User: What chemical problem does this site pose for a binder?

Expert: The target, an N-acetylmuramoyl-L-alanine amidase family protein from Eubacterium pyruvativorans, presents helices and loops that mix hydrophobic side chains with charges and exposed backbone. A binder must cover the greasy parts while replacing the hydrogen bonds that polar groups make with water. All structures and binding outcomes here are computed, not measured.

User: The target sequence is: MAHKVAINCGHGTMTNGVWDSGCTYKGDTEAEMMLPITKACVVYLRKHGIKVLSDADHGNNRNMVADVTWANSARAELYVSVHCDYDKAPSGTLPLYTSANGRRLAAAMNRRVLRIRGTKTRGVCKRTDLYELNATLCPACIFEVGSIKADNALMKKKAKKIGVQMAKGIIDYLKK

The starting binder, a 64-residue minibinder and our first parent, is: MTRKELEDELKRLMREPKKKHFGSENDPESLKEFFKSEELQGYLRFATIEELEEVVEHFKKLLE

The predicted pose of the binder on its target:
Amino acid sequence: MAHKVAINCGHGTMTNGVWDSGCTYKGDTEAEMMLPITKACVVYLRKHGIKVLSDADHGNNRNMVADVTWANSARAELYVSVHCDYDKAPSGTLPLYTSANGRRLAAAMNRRVLRIRGTKTRGVCKRTDLYELNATLCPACIFEVGSIKADNALMKKKAKKIGVQMAKGIIDYLKK
Amino acid sequence: MTRKELEDELKRLMREPKKKHFGSENDPESLKEFFKSEELQGYLRFATIEELEEVVEHFKKLLE
């Protein structure tokens, strides 16, 4: 059986129908900046025979509750949501997890992304207060790629590379 | 169900052990912190009754 995973861009339509940009810096929004990274990850995973559920197929107008419901209903084996941190955050990745398997997923992805020249990490971090980590049935990671300000140029310039490395980390996790 | 009843039911359902977990390790203390979180409380404040009913039904189906 082929693996099935959920890979989402995070922000989107709120419960009242209002679009949520995520954090912003000058003319950039988190939702728009994370989309090419998410798409590159999805494309790479599909090329390697993995079934992928992704709100990136439909733009940025999904919300976290709908995305989690979708992943749970489909029995996805893992869930990743792609985010970036706000403008005052330090530079570096910050993958977030709740469960032990979520930690292994977060770490596998982080190791691959850190192969990209110019990236650094703030480590992987356990969180207990986030919907996407608590409401999913499967191992889950919220991958904070970097600060929308401090890592702005890196995330724009290397969006495809970052997405591909995230996908390679997901594949590393699934093999174990 | 009233809004409050739906909120209480959602929290109850999230506490229930789920069959065929794929690595979820949400324990009672973690869920206690989550139930007080700004993220969940913000969602509950602005969700329509229909949206709450859909989420509650989702979690009921996961326990079947």
């Amino acid at each position: 059986m082929a693996h099935k995973v959920a890979i989402n861009c995070g922000h989107g339509t709120m419960t009242n129908g209002v679009w949520d940009s995520g954090c912003t810096y000058k003319g950039d929004t988190e939702a728009e900046m994370m989309l090419p990274i998410t798409k590159a990850c999805v494309v790479y995973l599909r090329k390697h025979g993995i079934k992928v559920l992704s709100d990136a197929d439909h733009g940025n107008n999904r919300n976290m509750v709908a995305d989690v419901t979708w992943a749970n209903s489909a029995r996805a084996e893992l869930y990743v949501s792609v985010h970036c941190d706000y403008d005052k955050a330090p530079s570096g990745t910050l993958p977030l997890y709740t469960s032990a398997n979520g930690r292994r997923l977060a770490a596998a992805m982080n190791r691959r992304v850190l192969r990209i020249r110019g990236t650094k990490t703030r480590g992987v971090c356990k969180r207990t207060d986030l919907y996407e980590l608590n409401a999913t049935l499967c191992p889950a990671c919220i991958f904070e790629v970097g600060s929308i300000k401090a890592d702005n140029a890196l995330m724009k310039k290397k969006a495809k590379k970052i997405g591909v490395q995230m996908a390679k980390g997901i594949i590393d996790y699934l093999k174990k | 169900m009233t809004r409050k009843e739906l909120e209480d039911e959602l929290k109850r359902l999230m506490r229930e052990p789920k069959k065929k977990h794929f690595g979820s390790e949400n324990d009672p203390e973690s869920l206690k912190e989550f139930f007080k979180s700004e993220e969940l409380q913000g969602y509950l404040r602005f969700a329509t009754i229909e949206e709450l009913e859909e989420v509650v039904e989702h979690f009921k189906k996961l326990l079947e």

What does E25→K + S37→T do to this binder?

Expert: It brings a large predicted loss, with no reliable binding geometry. In the parent, E25 hydrogen-bonds to target A100's backbone, and S37 to target D129's. Charge reversal or the added methyl could disrupt these loop contacts, but the pair cannot be separated.

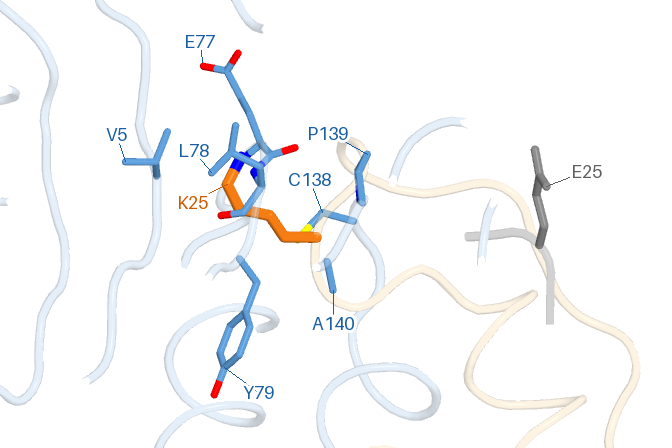
E25→K laid onto the parent's pose near target E77 and P139, with the old side chain gray, the new orange and target residues blue. Here and below, any dashes link polar atoms that lie close in one sampled model; a bond that most other predictions lack is treated as absent in the text.

User: What about V55→Q?

Expert: Computed binding goes up, making this the parent. Valine only grazes target V65 and Y131, whereas the longer, polar glutamine hydrogen-bonds to target T69. Other contacts shift too, including a new salt bridge from binder D27 to target K126, so the benefit may not be purely local.

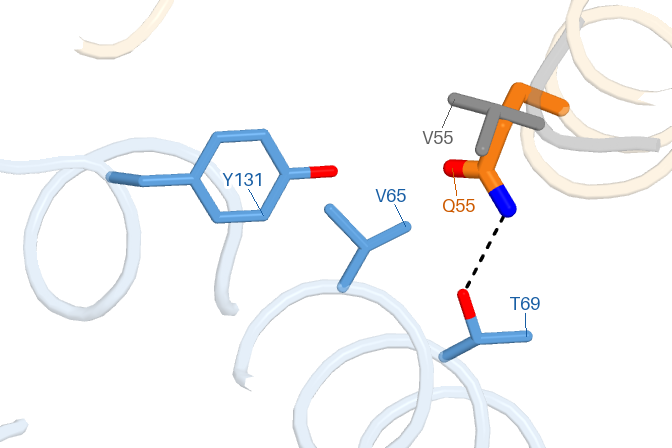
V55→Q with target V65, T69 and Y131.

User: And S30→L + F34→Y?

Expert: The pair is expected to hurt badly, and no dependable complex emerges. Leucine cannot make S30's hydrogen bond to target N134. F34 nestles against target L130, Y131 and N134, where an extra hydroxyl may not fit. Either could be responsible.

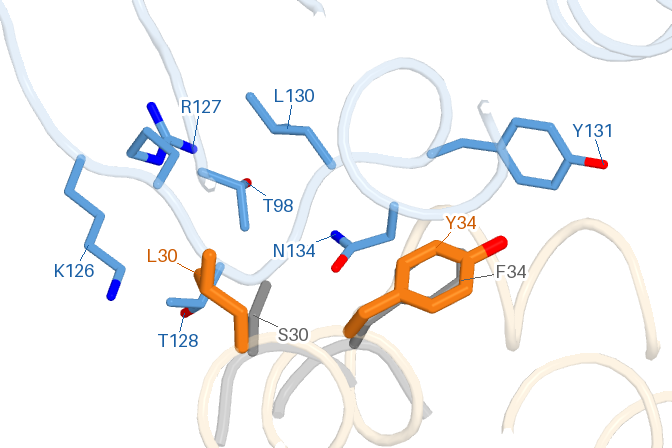
S30→L + F34→Y laid onto the parent's pose near target T128, L130, Y131 and N134.

User: How does D27→Q + E33→I fare?

Expert: Computed binding goes down. Neutral Q27 gives up the salt bridge to target K126, while I33 rests on target T128 as glutamate does. The missing charge pair is the likelier cause.

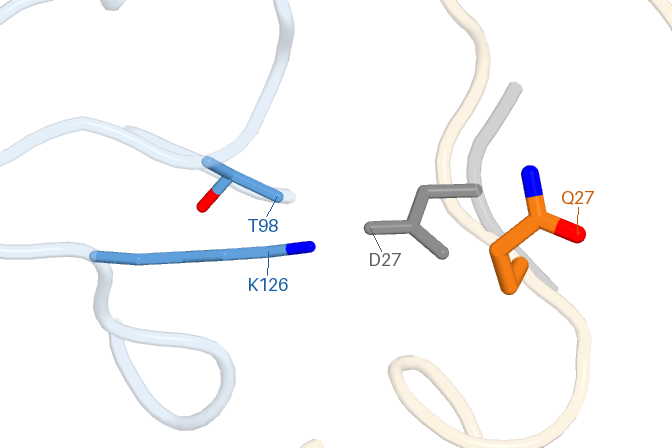
D27→Q with target T98 and K126.

User: What happens with L31→Y + F59→L?

Expert: Predicted affinity falls sharply, and the binder's placement becomes uncertain. In the parent, L31 just brushes target N134, and F59 target N72 and A135. Such light contacts don't explain the result.

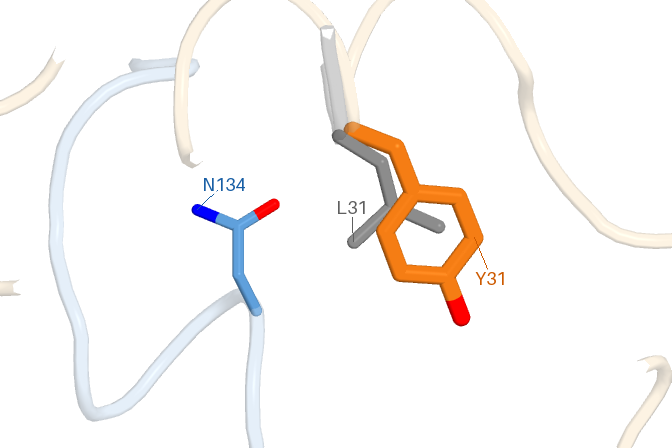
L31→Y laid onto the parent's pose beside target N134.

User: What about S30→D + L62→M?

Expert: This is a predicted gain and becomes the parent. D30 trades serine's hydrogen bond for a salt bridge to target K126, replacing D27 as its partner. Flexible M62 keeps leucine's contact with target N72 and adds R75 and L137. Both plausibly contribute.

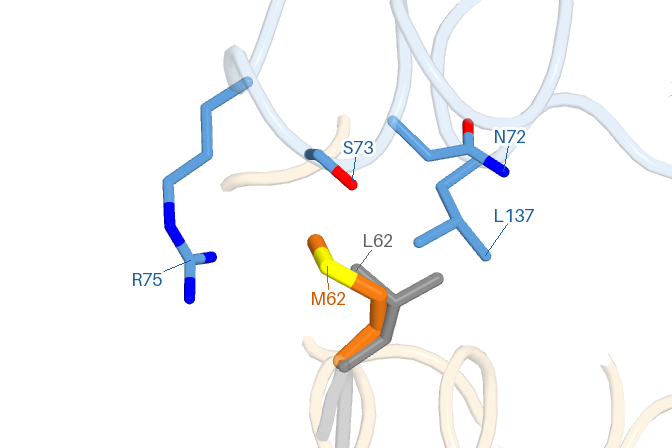
L62→M with target N72, R75 and L137.

User: And K18→Y + E39→M?

Expert: They are expected to reduce affinity greatly, leaving no trustworthy pose. The parent's K18 hydrogen-bonds to target T136's backbone, and E39 to target Y131's. Methionine lacks glutamate's strong acceptors and tyrosine differs from lysine in shape and charge, so both anchors may be lost.

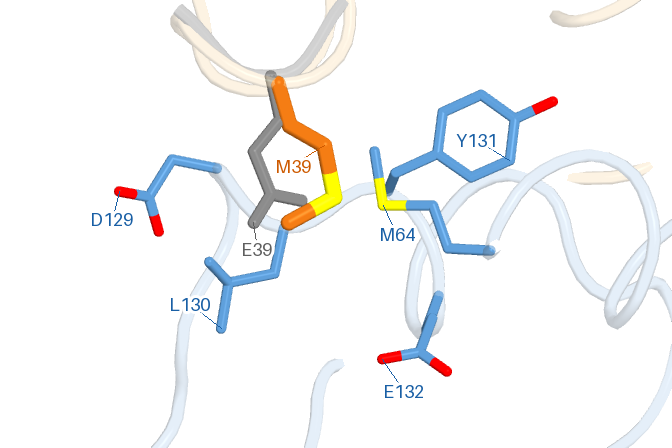
E39→M laid onto the parent's pose near target M64, L130 and Y131.

User: What does D30→Y + E33→Q do?

Expert: Computed binding drops steeply, and the binder docks differently. The parent's D30 pairs with target K126, and both original residues touch target T128; neither replacement holds a lasting contact. Removing two acids near that lysine is a plausible cause.

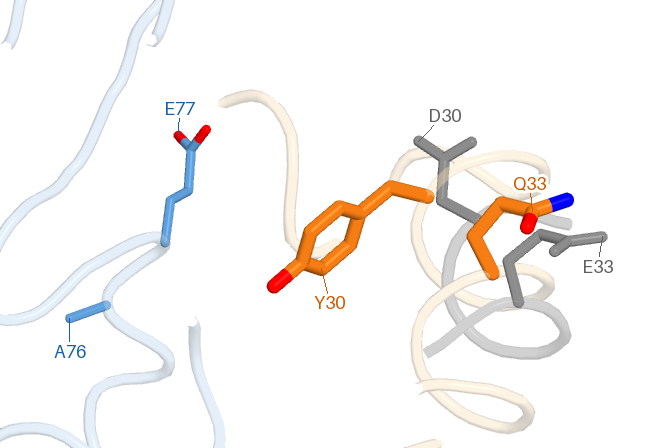
D30→Y + E33→Q near target A76 and E77, with the parent laid onto the new pose.

User: How about E25→D + E39→Q?

Expert: Predicted binding is about level, so the parent stays. Either acid at 25 only skims target S99. Q39 preserves the packing against target M64, L130 and Y131 and the bond to Y131's backbone, suggesting that shape and hydrogen bonding matter more here than charge.

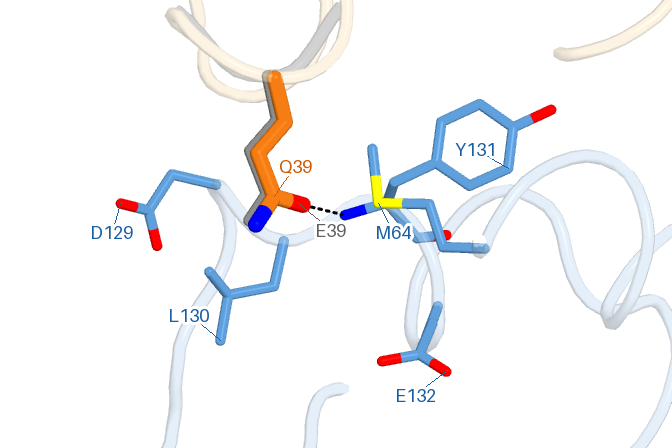
E39→Q with target M64, L130 and Y131.

User: And H21→F alone?

Expert: A large loss is predicted. Histidine makes only glancing contact with target R75; with phenylalanine, the binder shifts, and position 21 packs on target A135 and bonds through its backbone to N134. The more hydrophobic ring may favor a poorer arrangement overall.

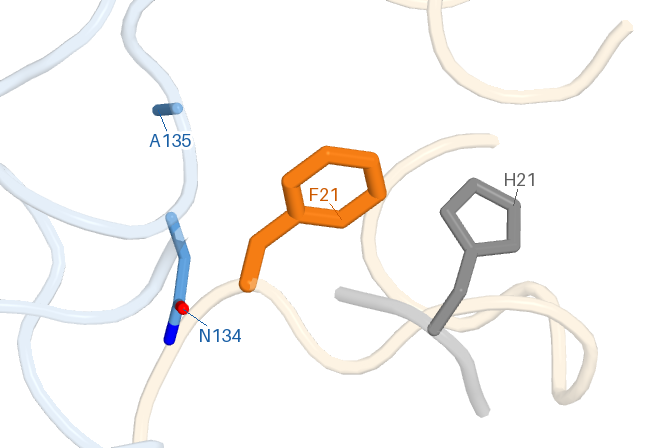
H21→F near target N134 and A135, with the parent laid onto the new pose.

User: What comes of P17→A + F22→M?

Expert: Together they are expected to enhance affinity, and both carry forward. Unlike proline, A17 settles against target L137, while M22 extends phenylalanine's L137 contact to C138 and P139. Binder K18 adds bonds to the target backbone at L133 and N134. Removing proline may relax the first helix, though neither substitution is isolated.

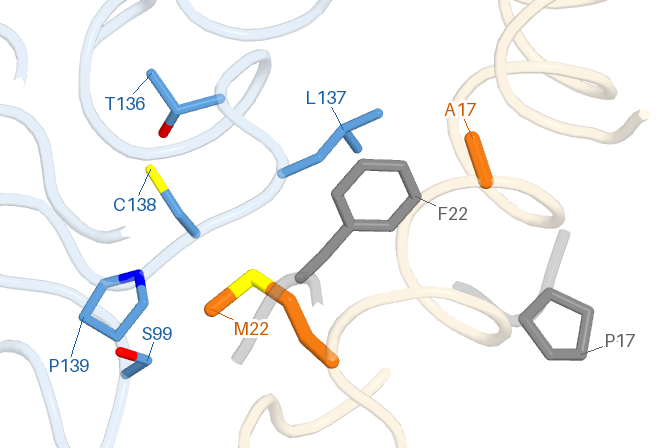
P17→A + F22→M near target L137, C138 and P139, with the parent laid onto the new pose.

User: What about Y43→R + Q55→D?

Expert: Computed binding hardly moves, and the parent stands. R43 lies against target V65 as tyrosine does. Shorter D55 loses the hydrogen bond to target T69 and most contact with V65, so that bond appears dispensable in this setting.

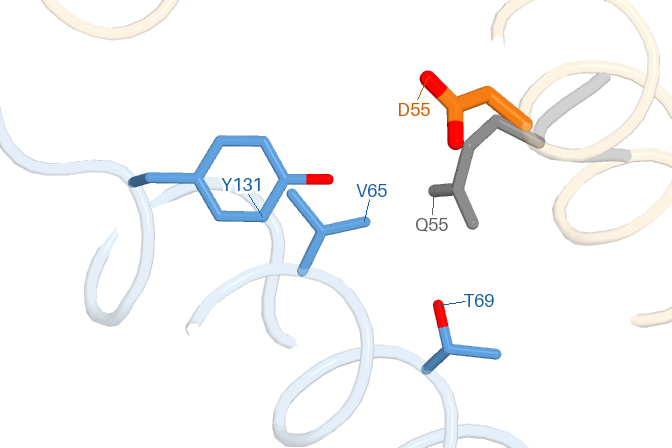
Q55→D with target V65, T69 and Y131.

User: And F59→Y?

Expert: No real change is predicted, so F59 stays. Tyrosine keeps the contact with target L137 and adds a hydrogen bond to target A135's backbone, which may only repay the cost of taking its hydroxyl out of water.

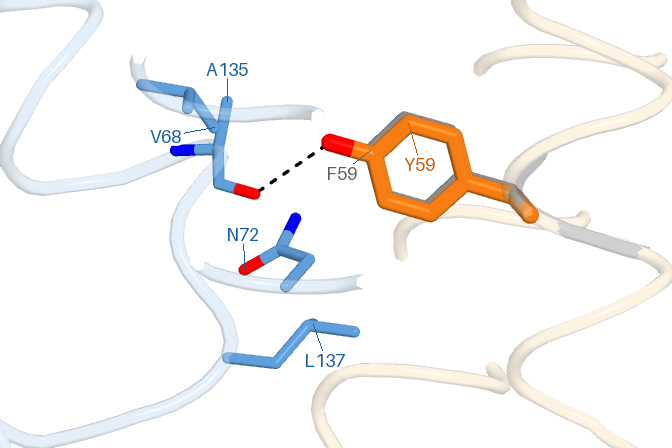
F59→Y with target N72, A135 and L137.

User: What does E25→D do by itself?

Expert: It is expected to be neutral and is not kept. In this parent, E25 hydrogen-bonds with target S99, A100 and N101. Aspartate still reaches all three, so either acid seems to suit this loop.

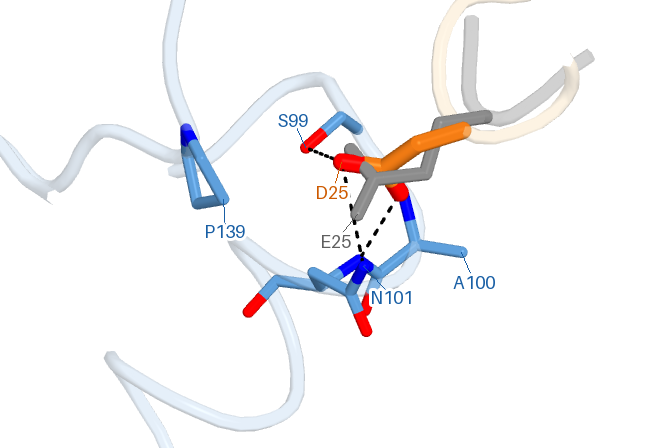
E25→D with target S99, A100 and N101.

User: How does L40→R + F59→D fare?

Expert: Computed binding goes down heavily. L40's faint contact with target Y131 and F59's packing on target L137 vanish, and binder E39 loses its bond to Y131's backbone. Charges replacing hydrophobic residues may unsettle both the interface and the binder's fold.

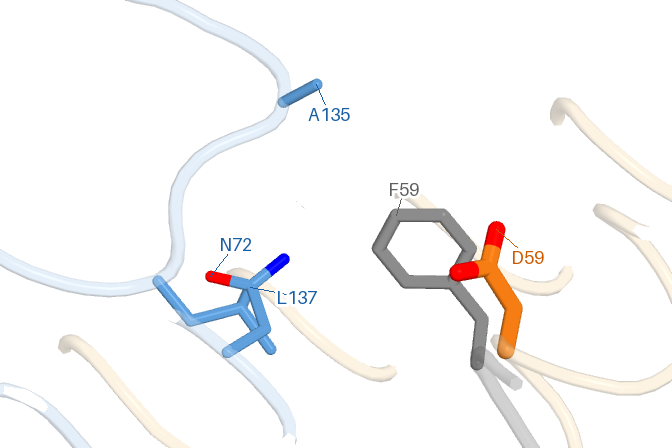
F59→D with target N72, A135 and L137.

User: And F59→L on its own?

Expert: Predicted affinity is essentially unchanged, although leucine loses the contact with target L137; the parent is retained. The ring therefore seems optional, which points toward L31→Y in the earlier round, albeit on a different parent.

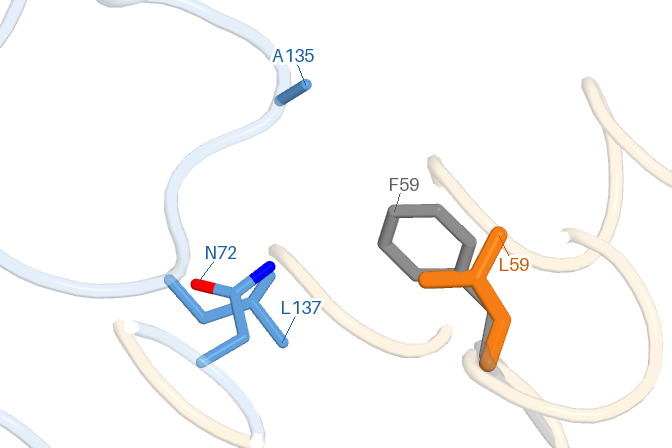
F59→L with target N72, A135 and L137.

User: What about N26→F + Y43→F?

Expert: Neither gain nor loss is predicted, and the parent remains. F26 gives up asparagine's contact with target S99, apparently at little cost. F43 still covers target V65, so tyrosine's hydroxyl looks unnecessary.

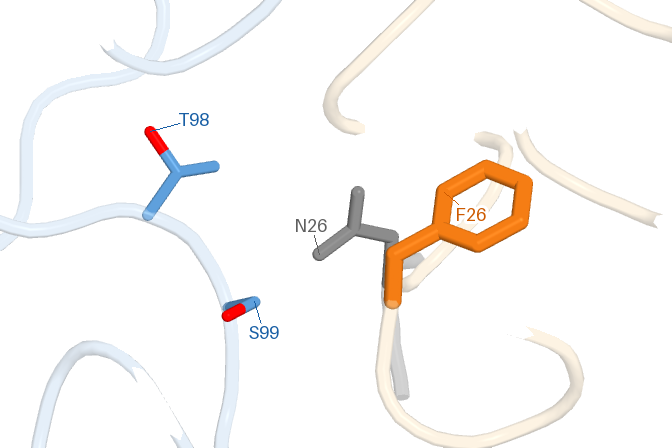
N26→F with target T98 and S99.

User: Which design is best overall?

Expert: The one carrying P17→A + F22→M + S30→D + V55→Q + L62→M, with a confidently modelled interface and far better predicted binding than the start: MTRKELEDELKRLMREAKKKHMGSENDPEDLKEFFKSEELQGYLRFATIEELEEQVEHFKKMLE

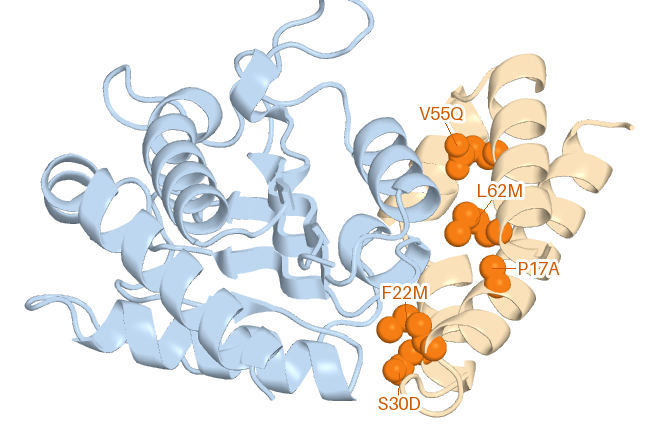
The final complex, with the target pale blue, the binder pale orange and substituted side chains as orange spheres.

User: So what does this target want from a binder?

Expert: The predictions favor nonpolar cover around target L137, with alanine at binder position 17 and methionines at 22 and 62, and F34 against target L130 and Y131. Polar anchors complete the interface: binder K18 donating to the backbone around target N134, either acid at 25 for the S99 to N101 stretch, D30 opposite target K126, and glutamate or glutamine at 39 for target Y131's backbone. Along the target helix bearing T69 and N72, they favor glutamine over valine at binder 55, with H58 bonding to N72.

Binder positions 26 and 43 look tolerant, and 59 accepts phenylalanine, tyrosine or leucine. The predictions argue against phenylalanine at 21 and, less certainly because these substitutions come in pairs, against leaving target K126 without an acid, stripping the polar anchors, placing tyrosine at 31 or 34, or putting charges at 40 and 59.